The target was a redox disulfide domain-containing protein associated with the hybrid cluster protein, from the Terrabacteria group. Its binding site was largely helical and edged by loops, with acidic side chains set among aromatic and aliphatic ones.

Target sequence: MEKKVTQDMIIADIIAQNPLAVDALMECGMGCITCPASQGESLAEASQVHGLDPEDVEAYVNRYLELVQP

The binder was a nanobody of 123 residues, starting from this sequence: DVQLVESGGGLVQPGGSLRLSCAASGRTSSIFMMGWFRQAPGKEREFIGAIASRSGKIYYALSEKGRFTISRDNSKNTLYLQMNSLRPEDTAVYYCAAIVFESHSPDYVKDYWGQGTLVTVSS

The predicted pose of the binder on its target:
């Protein structure tokens, strides 16, 4: 099982390495992930702010990327 | 659970057109992405394109050159694939897939697949 994103990664790094992850994160309700103020936080921190379980978001984003970037 | 049923496959001549449908039922409000894939005999499954359910944004594989168009009906439960200028190399089983996401649930991420619909492009 290949993971491209982990919950400890910083949002800015996730976007730089996996640009399509932006769309997956926005679907989770993280509409500000491209804002400068939010780009220094981890995926885990952003998930918690939005009431989501970091592990669940990690799994979703990786499944999304696996399907759209085979 | 989500159920996906593809339809619209069949035999078509090169240069022809065909529209595939994927009807979703069940826990459809938790679908975050629906997409089209295909698998030709002896080849790996190939991504065609997808729609993000909430935004409605449509994405196509880089190899796709504008012959296929994805759309969705107003209920958001039926996904379409309009295929134009069909070629023999488009012969494959076409699959619809969906990703369900529901945080704080035992099945927080799960993907569902339809049975596939065969498209044959031949003279």
């Amino acid at each position: 099982m290949e993971k491209k994103v982990t919950q400890d990664m910083i949002i800015a790094d996730i976007i730089a390495q996996n640009p399509l992850a932006v769309d997956a994160l926005m679907e989770c309700g993280m509409g500000c992930i491209t804002c400068p103020a939010s780009q220094g936080e981890s995926l885990a921190e952003a998930s918690q702010v939005h009431g989501l379980d970091p592990e669940d978001v990690e799994a979703y984003v990786n499944r999304y990327l696996e399907l759209v970037q085979p | 659970d989500v159920q996906l049923v593809e339809s619209g496959g069949g035999l078509v001549q090169p240069g022809g057109s065909l529209r595939l449908s994927c009807a979703a039922s069940g826990r459809t409000s938790s679908i975050f992405m629906m997409g089209w894939f295909r698998q030709a005999p002896g080849k790996e499954r190939e991504f065609i394109g997808a729609i993000a359910s909430r935004s409605g944004k449509i994405y196509y594989a880089l190899s796709e050159k504008g012959r296929f168009t994805i759309s969705r009906d107003n209920s958001k439960n039926t996904l379409y694939l309009q295929m134009n200028s069909l070629r023999p190399e488009d012969t494959a089983v076409y699959y619809c897939a969906a990703i369900v996401f529901e945080s704080h649930s035992p099945d927080y991420v799960k993907d569902y697949w339809g049975q596939g619909t065969l498209v044959t492009v031949s003279s």

All structures and binding effects were computed from modeled interfaces rather than measured. Numbering runs sequentially along each chain, without an antibody scheme. Every mutation was made in the binder, and each variant was compared with the template, the best design up to that point.

The first variant modeled had tryptophan in place of Tyr59 and valine in place of Ile99, and it appeared to impair binding. In CDR2, Tyr59 had rested against the target's Leu20 and hydrogen-bonded to its Asp23; in CDR3, Ile99 had touched the target's Tyr60, Arg63, Tyr64 and Leu67. Tryptophan lacks the hydroxyl and valine is shorter, so either could have been responsible. No reliable complex emerged.

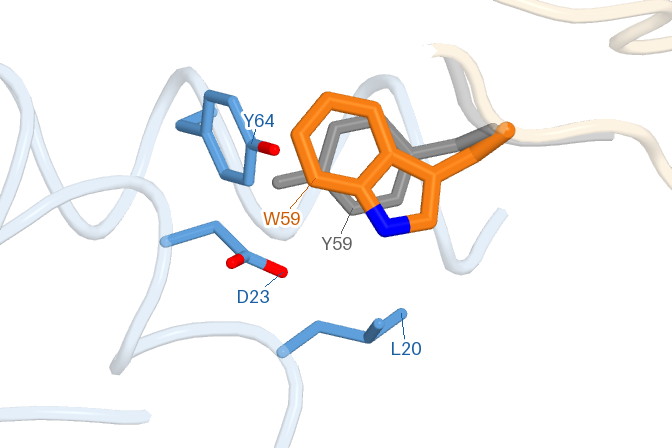
Tryptophan (orange) in place of Tyr59 (gray), overlaid on the template's pose, with target residues Leu20, Asp23 and Tyr64 (blue). Throughout, dashed lines are the polar contacts of just the one model drawn; the text goes by what most predictions agree on, which may be fewer bonds.

For valine in place of Phe101, the predicted effect on binding was unfavorable. This CDR3 ring had lain among the target's Cys28, Asp56, Val57 and Tyr60. The variant's placement was uncertain, but a small branched side chain probably could not fill the same space.

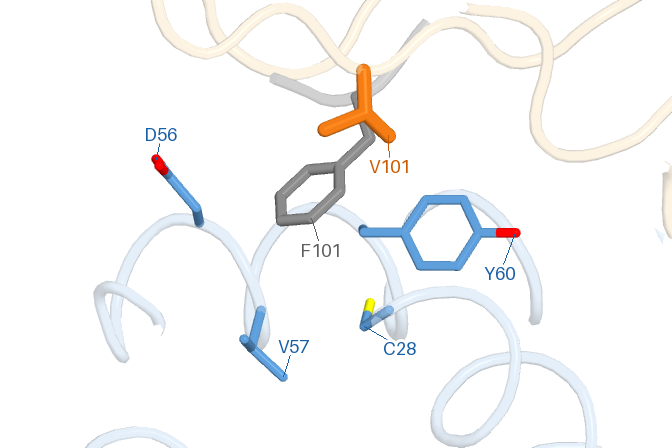
Valine in place of Phe101, with target residues Cys28, Asp56, Val57 and Tyr60.

Lysine in place of Arg54, together with valine in place of Ile99, reduced the computed affinity. Arg54, in CDR2, had engaged the target's Glu27 through packing and hydrogen bonds. Lysine keeps the charge but offers fewer donors, while valine trims a hydrophobic contact. With no dependable structure, the two effects could not be separated.

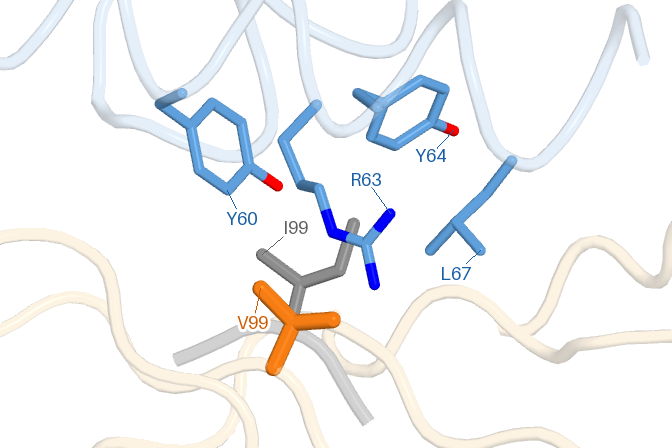
Valine in place of Ile99, with target residues Tyr60, Arg63, Tyr64 and Leu67.

Alanine in place of Ser103 was predicted to destabilize the complex. The CDR3 serine had touched the target's Leu52 and hydrogen-bonded to its Asp56 and the backbone of its Asp53. The new contacts were unresolved, but alanine presumably gave up the hydroxyl's bonds without offering anything in return.

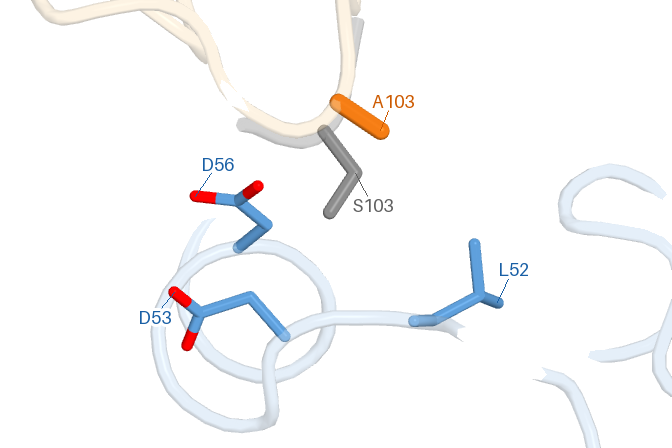
Alanine in place of Ser103, with target residues Leu52, Asp53 and Asp56.

Lysine in place of Met33, with tyrosine in place of Lys57, was likely a setback. Met33, in CDR1, had leaned on the target's Tyr64 and Leu67, and Lys57, in CDR2, had formed a salt bridge with its Asp23. The variant found no convincing position, perhaps because it put charge beside a hydrophobic patch, removed charge beside an acid, or both.

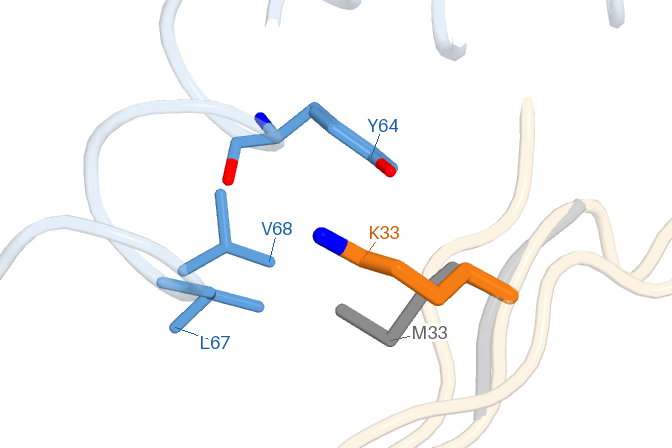
Lysine in place of Met33, overlaid on the template's pose, with target residues Tyr64, Leu67 and Val68.

When histidine in place of Lys57 and lysine in place of Phe101 were modeled together, binding appeared to suffer. Histidine, short and mostly neutral, is a poor salt-bridge partner for the target's Asp23, and lysine cannot reproduce a ring's packing against its Val57 and Tyr60. Either loss might explain the result, although the new geometry remained unclear.

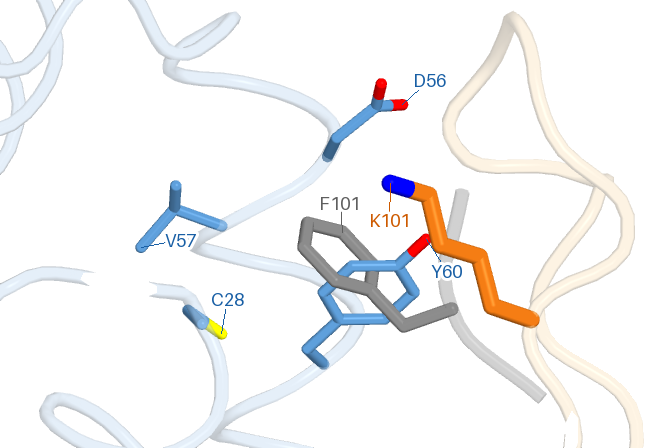
Lysine in place of Phe101, with target residues Cys28, Asp56, Val57 and Tyr60.

The computed effect of tyrosine in place of Ser53 was unfavorable. The serine had only grazed the target's Glu27, and the variant could not be placed reliably, so contacts did not explain the result. A bulky ring may have disturbed the surrounding CDR2 turn.

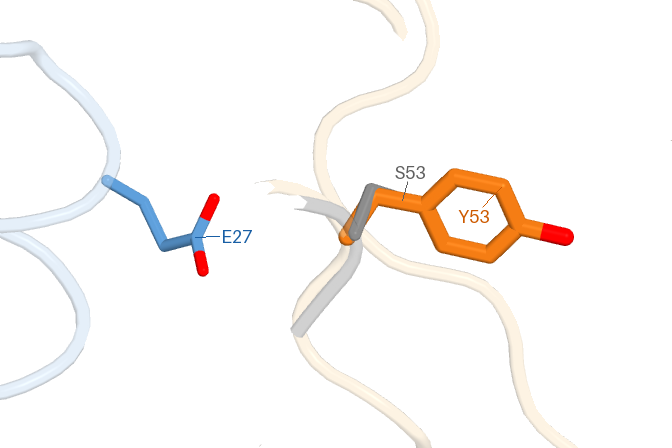
Tyrosine in place of Ser53, with target residue Glu27.

Asparagine in place of Ala52 lowered the predicted affinity. This CDR2 alanine had sat against the target's Glu27, which nearby binder residues held by hydrogen bonds. A larger, polar group plausibly crowded that arrangement, though no trustworthy structure was available to show it.

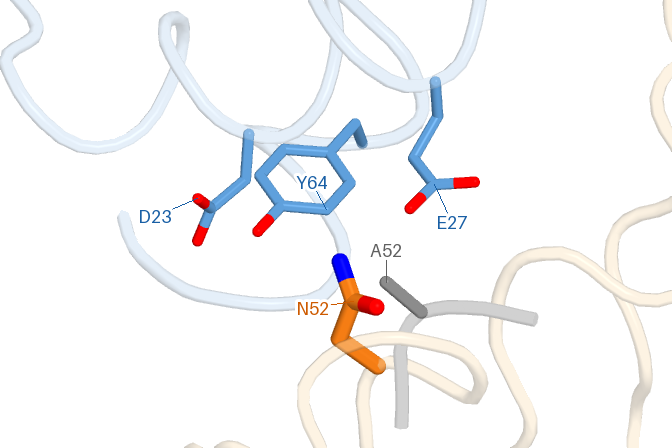
Asparagine in place of Ala52, with target residues Asp23, Glu27 and Tyr64.

Leucine in place of Met33, combined with proline in place of Tyr108, greatly stabilized the modeled complex. Leucine kept the contacts with the target's Tyr64 and Leu67 and added Val68. In CDR3, proline still touched the target's Asp56 but gave up Ala59. Elsewhere, binder Tyr59 reached target Val68, and binder His104 reached target Leu52. A closer hydrophobic fit, a stiffer loop or both could account for the gain. This variant replaced the starting design as the template.

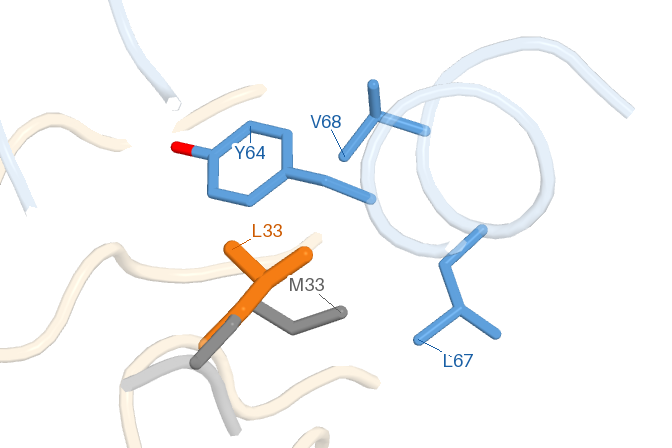
Leucine in place of Met33, with target residues Tyr64, Leu67 and Val68.

Phenylalanine in place of Tyr59, with histidine in place of Pro108, was likely a major setback. In the template, Tyr59 hydrogen-bonded to the target's Asp23 and Tyr64, which phenylalanine cannot do. Histidine, meanwhile, removed proline's backbone constraint beside the target's Asp56. The binding mode was left undefined, and neither mutation could be blamed alone.

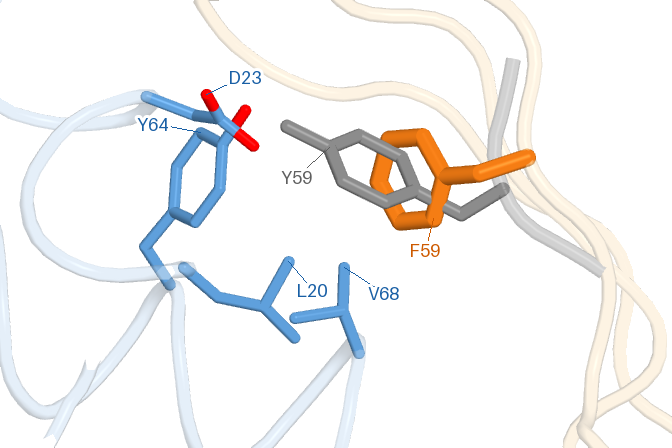
Phenylalanine in place of Tyr59, overlaid on the template's pose, with target residues Leu20, Asp23, Tyr64 and Val68.

Modeled on its own, lysine in place of Leu33 appeared to impair binding severely. The lysine still touched the target's Tyr64 but left Leu67 and Val68 to hydrogen-bond with the backbone of Asp23. Binder Lys57 lost its salt bridge to that aspartate, and framework Phe47 parted from target Pro70. The new hydrogen bond seemed poor compensation for the lost packing and ion pair.

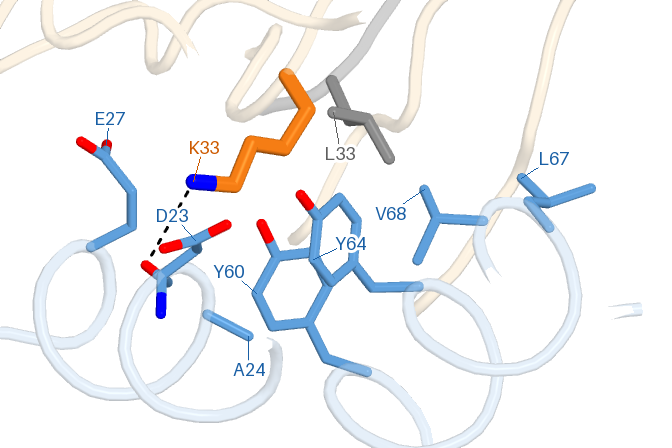
Lysine in place of Leu33, with target residues including Asp23, Tyr64, Leu67 and Val68.

For aspartate in place of Ser55 and leucine in place of Pro108, the predicted effect was strongly unfavorable. Ser55, in CDR2, had hydrogen-bonded to the target's Glu27, which an aspartate would tend to repel. Leucine may also have loosened CDR3 where proline had met the target's Asp56. No credible complex was obtained to test either explanation.

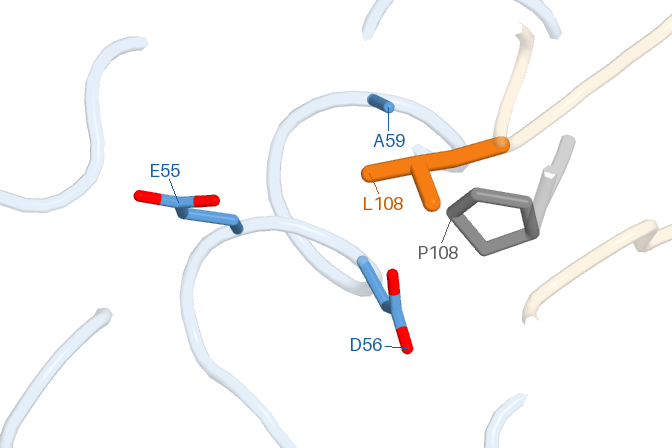
Leucine in place of Pro108, with target residues Glu55, Asp56 and Ala59.

Proline in place of Ser103, together with glutamate in place of Asp111, enhanced the computed affinity. Proline stayed against the target's Leu52 but surrendered serine's hydrogen bonds, while the longer CDR3 acid preserved the salt bridge to target Arg63. Binder Leu62 gained contact with target Pro70, although binder Ile99, Phe101 and His104 each lost some packing. Proline may have repaid the missing bonds with a rigidity that alanine lacked, or glutamate may have supplied the benefit. Both mutations passed into the template.

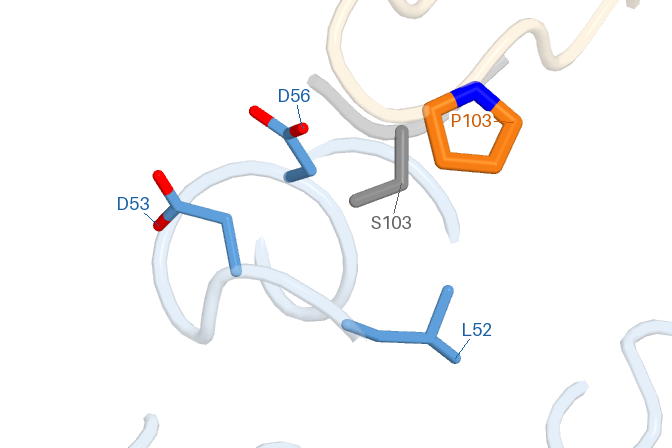
Proline in place of Ser103, with target residues Leu52, Asp53 and Asp56.

Arginine in place of Ala52 was predicted to destabilize the complex markedly. Where alanine had touched the target's Glu27, arginine formed a salt bridge with its Asp23 and a hydrogen bond with its Tyr64. Binder Ile99 also regained target Tyr60. However, binder Leu33 lost target Leu67 and Val68, and binder Phe32 lost target Cys28. As with asparagine, size seemed to be the difficulty, here bringing polar contacts at the expense of CDR1 packing.

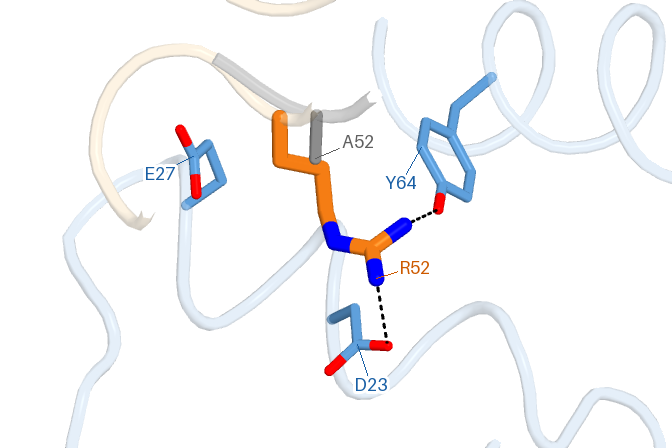
Arginine in place of Ala52, with target residues Asp23, Glu27 and Tyr64.

Valine in place of Tyr59, with arginine in place of Val109, was likely a large step backward. Valine could supply neither tyrosine's reach nor its hydrogen bonds to the target's Asp23 and Tyr64. Val109, in CDR3, had nestled against the target's Ala59, Tyr60 and Arg63, where arginine risked crowding and charge repulsion. The variant's orientation was too uncertain to distinguish these causes.

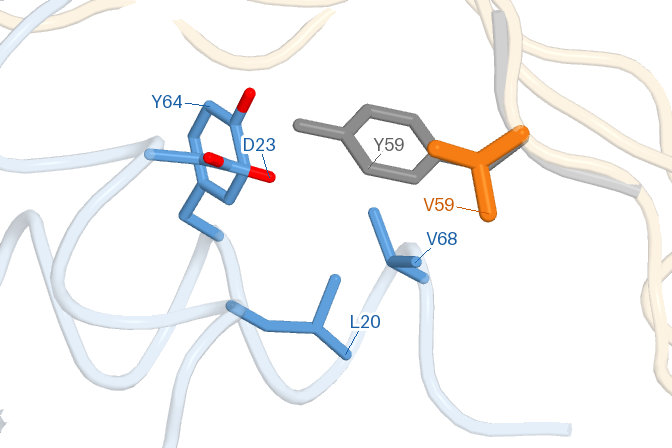
Valine in place of Tyr59, overlaid on the template's pose, with target residues Leu20, Asp23, Tyr64 and Val68.

Phenylalanine in place of Ile99, as modeled, appeared to enhance binding. Isoleucine had touched the target's Arg63 and Leu67, whereas the ring met only Leu67. Binder Phe32 exchanged target Glu27 and Cys28 for Tyr64, binder Phe101 recovered target Val57, and framework Phe37 lost target Leu67. These contacts did not clearly explain the gain, although the ring may have helped its neighbors settle. The mutation was kept.

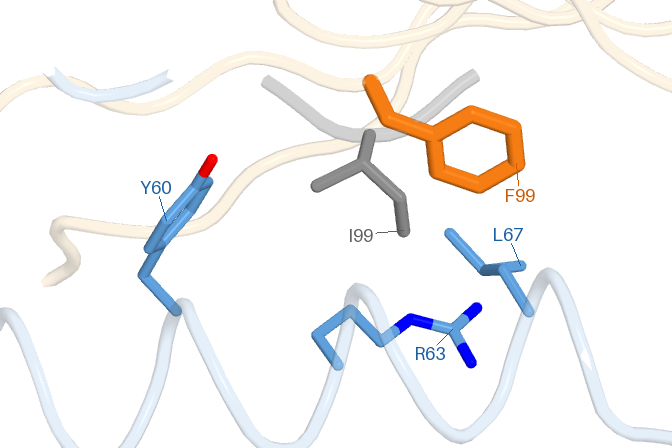
Phenylalanine in place of Ile99, with target residues Tyr60, Arg63 and Leu67.

That variant was the best overall. It differed from the start by Leu33, Phe99, Pro103, Pro108 and Glu111, and was predicted to bind far better.

Final sequence: DVQLVESGGGLVQPGGSLRLSCAASGRTSSIFLMGWFRQAPGKEREFIGAIASRSGKIYYALSEKGRFTISRDNSKNTLYLQMNSLRPEDTAVYYCAAFVFEPHSPDPVKEYWGQGTLVTVSS

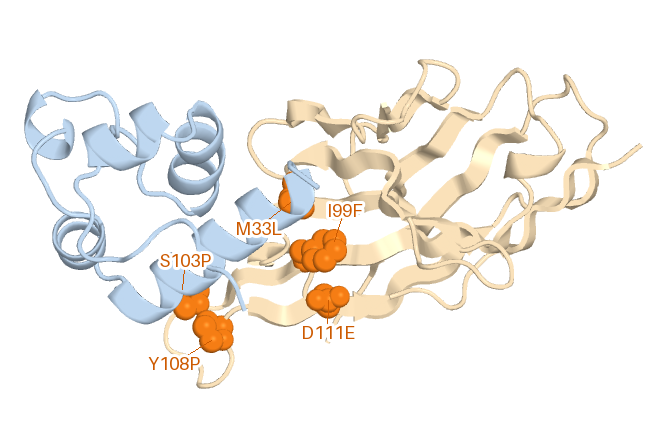
The final complex, with the target in pale blue, the binder in pale orange and the side chains that differ from the start as orange spheres.

The predictions favored a binder that covered the target's helical surface with hydrophobic side chains: leucine at 33 and phenylalanine at 99 against target Leu67, and phenylalanine at 101 and valine at 109 against target Tyr60. Around these, the preferred design kept matched polar partners, with Lys57 and Tyr59 meeting target Asp23, the backbone of residues 53 to 55 holding target Glu27, and an acid at 111 pairing with target Arg63. Prolines at binder positions 103 and 108 suited the region around target Leu52 and Asp56, although each arrived alongside another mutation.

Within the binder, the predictions argued most directly against enlarging Ala52 or Ser53, shrinking Phe101, or placing lysine at 33 or alanine at 103. Paired mutations also cautioned against replacing Lys57 or Tyr59 and against setting like charges face to face. New polar contacts were disfavored when they came at the cost of hydrophobic packing on the target's Leu67 and Val68.